Shaping a minibinder for the ferric uptake regulator

A tyrosine on a helix of the Escherichia coli ferric uptake regulation protein marks this binding site, offering both a ring to pack against and a hydroxyl for hydrogen bonds. Facing it is a helical minibinder of 94 residues. All structures and effects on binding here are computed estimates, untested by experiment.

The target sequence: TDNNTALKKAGLKVTLPRLKILEVLQEPDNHHVSAEDLYKRLIDMGEEIGLATVYRVLNQFDDAGIVTRHNFEGGKSVFELTQQHHHDHLICLDCGKVIEFSDDSIEARQREIAAKHGIRLTNHSLYLYGHCAEGDCREDEHAHEGK

The starting binder: SEVARRLASLQFALLEILEFMAKGLLTEEERERAFEEWDRRHEELRRAGADPELLRIARRHARRGRRRPRAAGRIYEDYLDEFERVLERQRRAR

On the binder's first helix, Phe12 and Leu15 meet that tyrosine, the target's Tyr55, while Glu16, Glu19 and Phe20 face the target's strand and loop from Arg69 to Ser77. The binder's fourth helix lies against the target's Leu51, Ala52, Tyr55 and Arg56. Each candidate is compared with the parent sequence, meaning the best design so far.

Here's my read on glutamine in place of Phe20: a large predicted loss in affinity. The phenylalanine rests against Asn71, Phe72, Gly75 and Lys76 in the target's loop, and with glutamine the binder has no reliably modeled position. A flexible, polar amide is presumably a poor substitute for a broad nonpolar ring. Phe20 stays.

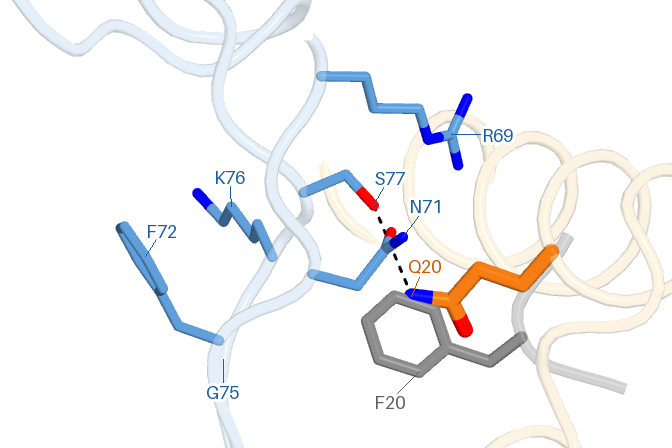
Glutamine in place of binder Phe20, with the old side chain gray, the new one orange, and target residues including Asn71, Phe72, Gly75 and Lys76 blue. Dashes in these pictures mark polar contacts in a single prediction; the text follows the consensus of the predictions, so the two can differ.

Carrying leucine in place of Phe83, the binder is predicted to bind far better than the parent sequence. The ring presses on the target's Leu51, whereas leucine only grazes Leu51 and Ala52. Elsewhere, binder Gln11 gains packing on Leu51, while binder Phe20 and Lys23 stop packing on the target's Phe72 and Asn71, respectively. Less bulk may let the helices settle more comfortably. This candidate becomes the parent sequence.

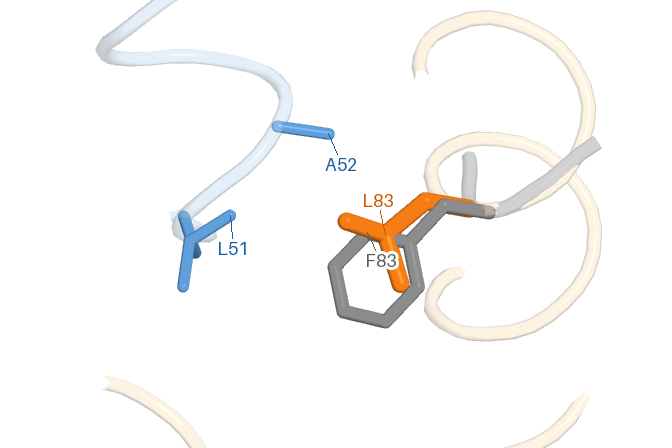
Leucine in place of binder Phe83, beside target Leu51 and Ala52.

The mutation to tryptophan in place of Glu19 boosts predicted affinity. Tryptophan keeps the glutamate's packing on the target's Arg69 but gives up its salt bridge there and its hydrogen bonds to Asn71 and Ser77. Binder Glu16 takes over the bridge and gains hydrogen bonds to the target's Tyr55 and Ser77, while binder Lys23 no longer sits near the like charge of Arg69. These changes seem to outweigh the further loss of a Lys23 hydrogen bond to target Asn71 and a bridge from binder Glu77 to target Arg56. Trp19 is carried forward.

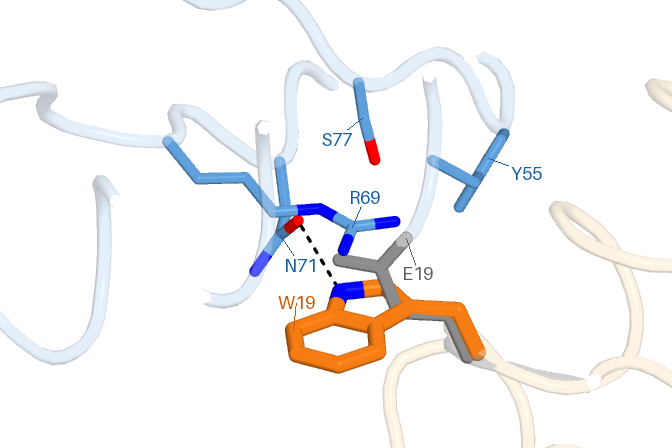
Tryptophan in place of binder Glu19, with target Tyr55, Arg69, Asn71 and Ser77.

The candidate with tryptophan in place of Phe12 is expected to bind far less avidly than the parent sequence. Phe12 nestles among the target's Ala35, Glu36, Tyr39, Leu51 and Tyr55, and no convincing complex emerges with tryptophan. The pocket probably lacks room for the larger ring system, so phenylalanine remains.

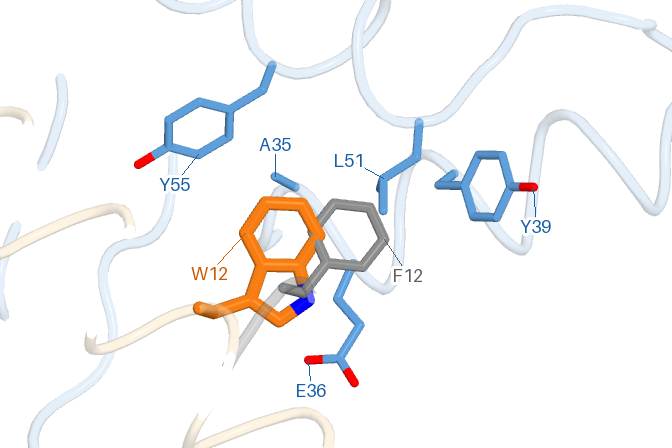
Tryptophan in place of binder Phe12, among target Ala35, Glu36, Tyr39, Leu51 and Tyr55.

In terms of modeled binding, arginine in place of Glu84 is a long step backward. The glutamate lies against the target's Ala52 and forms a salt bridge with its Arg56. Reversing the charge leaves the binder's placement uncertain, plausibly because attraction to Arg56 turns into repulsion. The parent sequence keeps its acid.

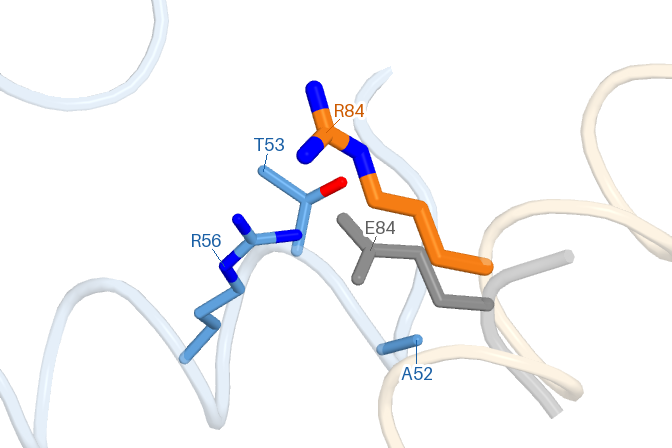
Arginine in place of binder Glu84, near target Ala52, Thr53 and Arg56.

My read on tyrosine in place of Leu83 is a steep drop in predicted affinity. Leucine by now packs against the target's Leu51, while the tyrosine candidate yields no dependable arrangement. Both phenylalanine and tyrosine fare much worse than leucine here, suggesting that an aromatic ring is too bulky or rigid for the space. Leu83 is retained.

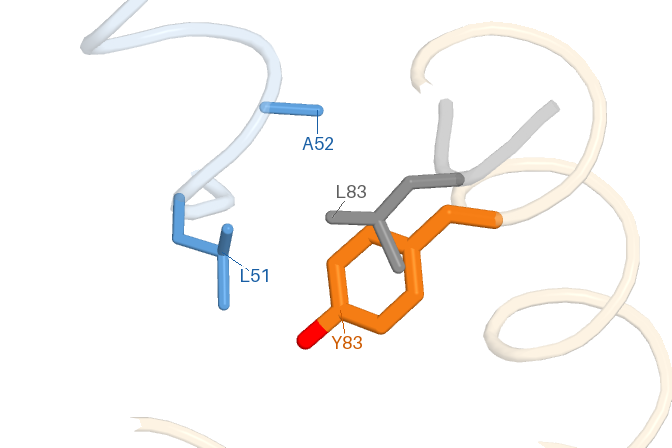
Tyrosine in place of binder Leu83, beside target Leu51 and Ala52.

With tryptophan in place of Glu16, the binder is computed to bind far worse than the parent sequence. The glutamate pairs with the target's Arg69, packs on Tyr55, and hydrogen bonds to Tyr55 and to both the side chain and backbone of Ser77. The candidate cannot be placed with confidence, probably because an indole supplies neither the charge nor the accepting oxygens. It is set aside.

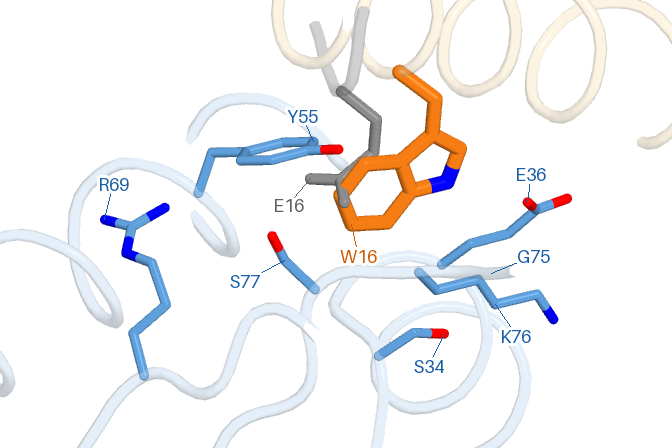
Tryptophan in place of binder Glu16, with target residues including Tyr55, Arg69 and Ser77.

The mutation to histidine in place of Glu16 severely compromises predicted affinity. Histidine lies along the target's Gly75, Lys76 and Ser77 and hydrogen bonds to the Gly75 backbone, while binder Trp19 picks up target Asn71. The glutamate's links to Tyr55 and Arg69 are gone, however, and the new loop contacts apparently cannot replace them. Glu16 stays.

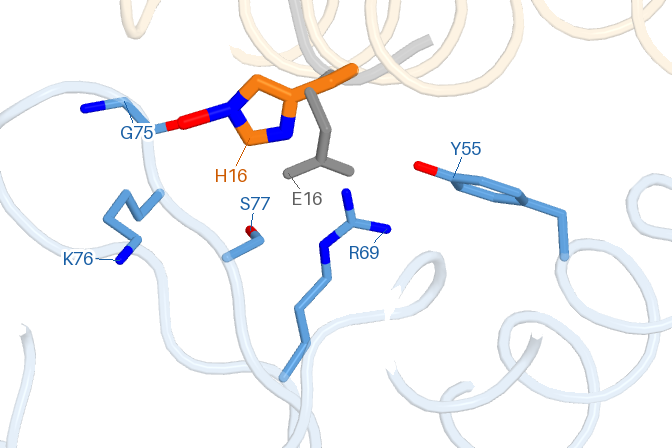
Histidine in place of binder Glu16, with target Tyr55, Arg69, Gly75, Lys76 and Ser77.

The candidate with leucine in place of Phe20 is expected to bind less avidly than the parent sequence. The ring spans the target's Asn71, Gly75 and Lys76, but leucine reaches only Asn71. Taken with the glutamine result, this suggests that nonpolar character helps and that a wide, flat face helps further. The phenylalanine is kept.

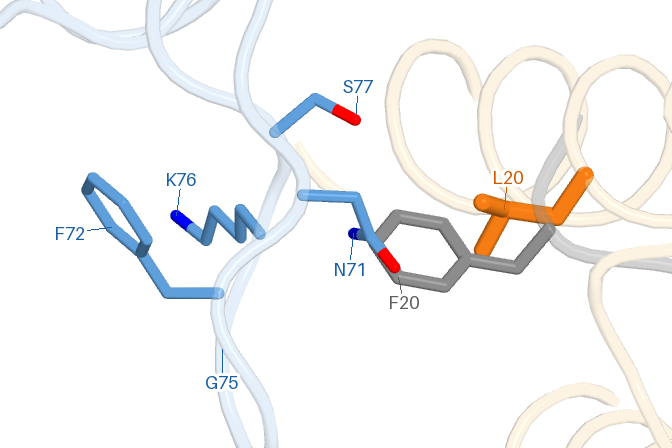
Leucine in place of binder Phe20, along target Asn71, Phe72, Gly75, Lys76 and Ser77.

For predicted binding, phenylalanine in place of Ala8 is a major setback. Alanine just brushes the target's Tyr39 and Leu51, and with the ring no trustworthy binding geometry appears. A light contact need not mean there is a cavity to fill, and here a large side chain may hold the surfaces apart. Ala8 remains.

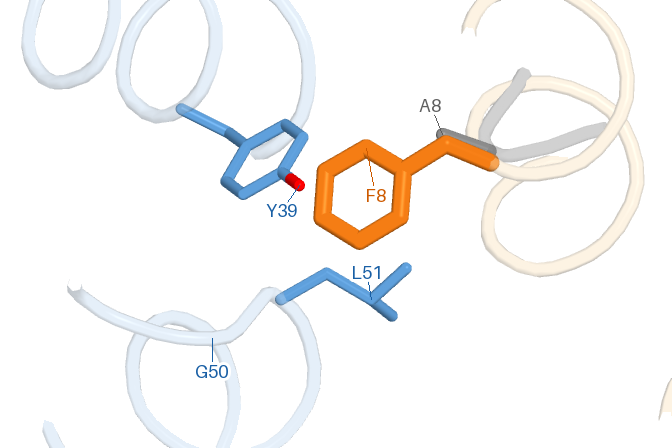
Phenylalanine in place of binder Ala8, laid onto the parent sequence's pose near target Tyr39, Gly50 and Leu51.

Here's my read on methionine in place of Tyr76: a predicted gain in affinity. The binder's tyrosine packs on target Tyr55 and hydrogen bonds to target Asn59, while methionine only skims them. The backbone of binder Leu15 gains a hydrogen bond to Tyr55, and binder Glu77 regains its bridge to target Arg56, though binder Glu84 and Leu87 lose packing on the target's Ala52 and Leu51, respectively. The flexible chain may help by letting its neighbors adjust. Met76 joins the parent sequence.

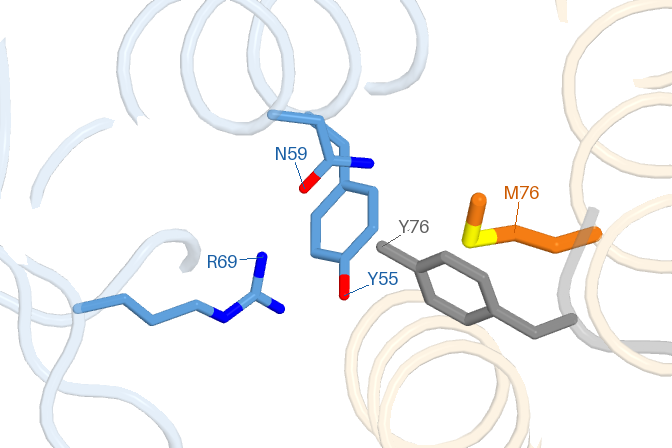
Methionine in place of binder Tyr76, with target Tyr55, Asn59 and Arg69.

Carrying methionine in place of Glu16, the binder is predicted to bind much worse than the parent sequence. Methionine has roughly the reach of glutamate but no carboxylate for the target's Tyr55, Arg69 and Ser77, and the modeled complex is unreliable. This points to lost polar chemistry more than to size. The mutation is dropped.

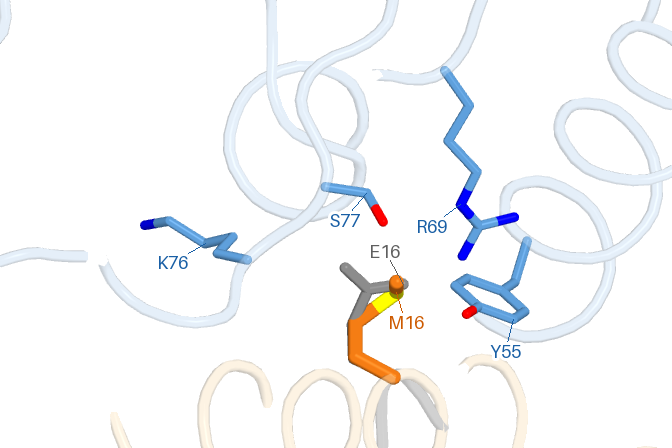
Methionine in place of binder Glu16, laid onto the parent sequence's pose with target Tyr55, Arg69, Lys76 and Ser77.

The mutation to alanine in place of Gln11 spares predicted affinity, leaving it about level. Either residue packs against the target's Leu51, so the contact probably depends on atoms near the backbone and has little need of the amide. With no clear gain, the parent sequence keeps Gln11.

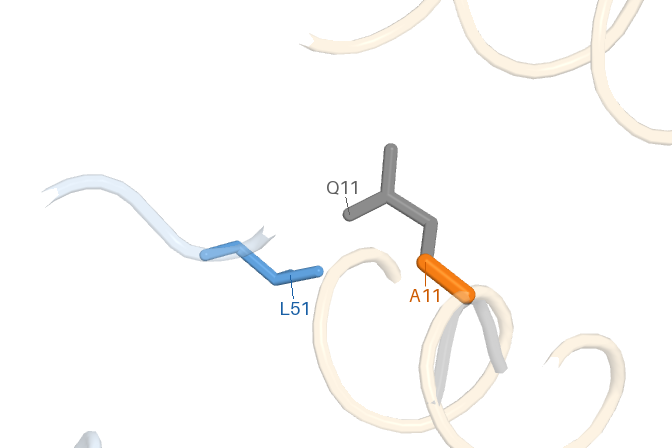
Alanine in place of binder Gln11, beside target Leu51.

The candidate with aspartate in place of Trp19 is expected to bind less avidly than the parent sequence. Aspartate trades packing on the target's Arg69 for a salt bridge with it and a hydrogen bond to Tyr55. Binder Leu15 and Glu16 lose their own hydrogen bonds to Tyr55, Glu16 stops packing there, and binder Lys23 again approaches Arg69. Some added packing elsewhere does not compensate. Like the earlier glutamate, this acid may compete with Glu16 for partners. Trp19 stays.

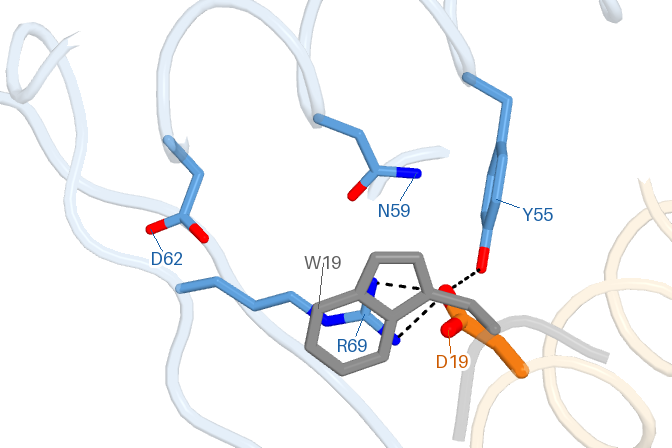
Aspartate in place of binder Trp19, with target Tyr55, Asn59, Asp62 and Arg69.

In terms of computed binding, serine in place of Ala8 is neither a gain nor a loss. Alanine now rests on the target's Tyr39, and serine makes glancing contact with Tyr39 and Leu51. Set beside the phenylalanine result, this suggests that small size matters more than polarity. The parent sequence is unchanged.

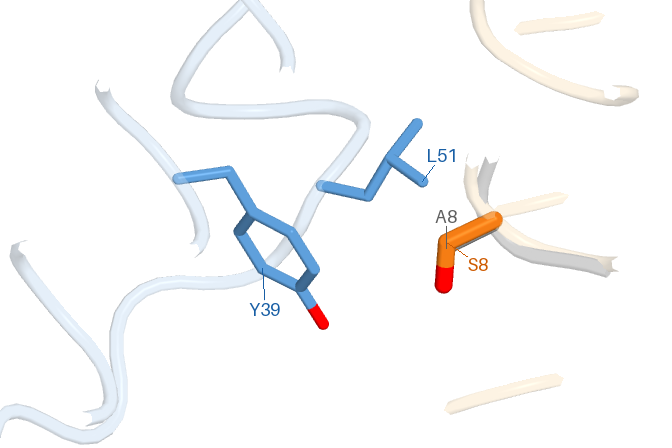
Serine in place of binder Ala8, near target Tyr39 and Leu51.

My read on aspartate in place of Glu16 is no real difference in predicted affinity. The shorter acid preserves the salt bridge to the target's Arg69 and hydrogen bonds to Tyr55 and Ser77, while binder Ser9 and Phe20 add packing on target Glu36 and Ser77, respectively. It alone among the replacements here keeps the carboxylate, which appears to be the feature that counts. Glu16 is retained.

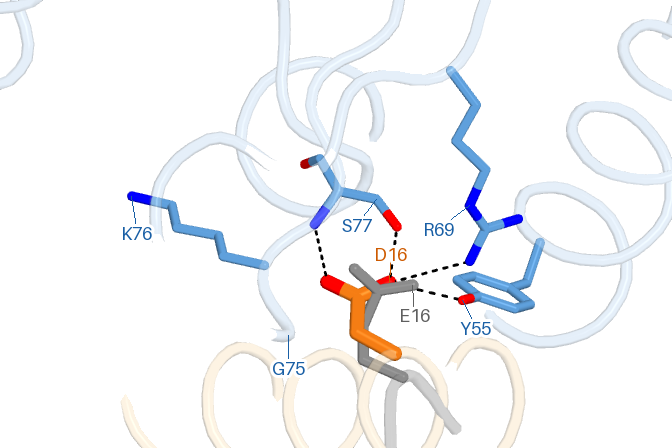
Aspartate in place of binder Glu16, with target residues including Tyr55, Arg69 and Ser77.

The best design overall has tryptophan in place of Glu19, methionine in place of Tyr76 and leucine in place of Phe83. It is predicted to bind far better than the starting binder, with a confidently modeled interface.

Its sequence: SEVARRLASLQFALLEILWFMAKGLLTEEERERAFEEWDRRHEELRRAGADPELLRIARRHARRGRRRPRAAGRIMEDYLDELERVLERQRRAR

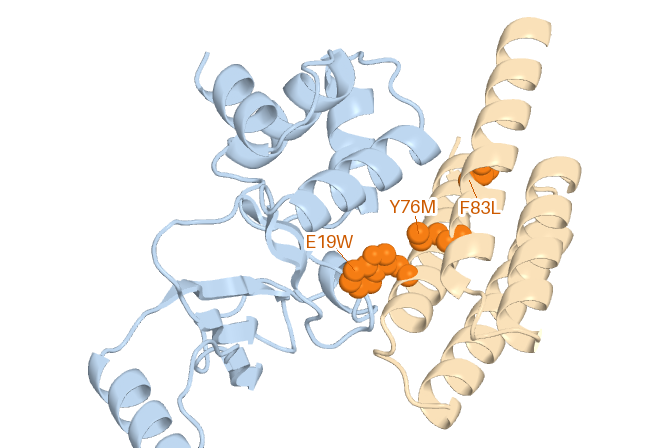
The whole final complex, with the target pale blue, the binder pale orange and the side chains that differ from the start as orange spheres.

For this target, the predictions favor a first helix anchored by phenylalanine at binder position 12, in the pocket beside the target's Tyr55, and an acid at 16 that ties together Tyr55, Arg69 and Ser77. They prefer tryptophan at binder position 19 against Arg69, phenylalanine at 20 against the loop, and a small residue at 8, while 11 accepts glutamine or alanine. On the fourth helix, they favor methionine at 76 and leucine at 83 over the aromatic residues tried, alongside Leu80 packing on the target's helix and the acids at 77, 81 and 84 pairing with its Arg56.

The changes to avoid in the binder, by the same predictions, are larger rings at 8 and 12, an aromatic ring at 83, loss of the carboxylate at 16 or the ring at 20, an acid at 19, and a positive charge at 84.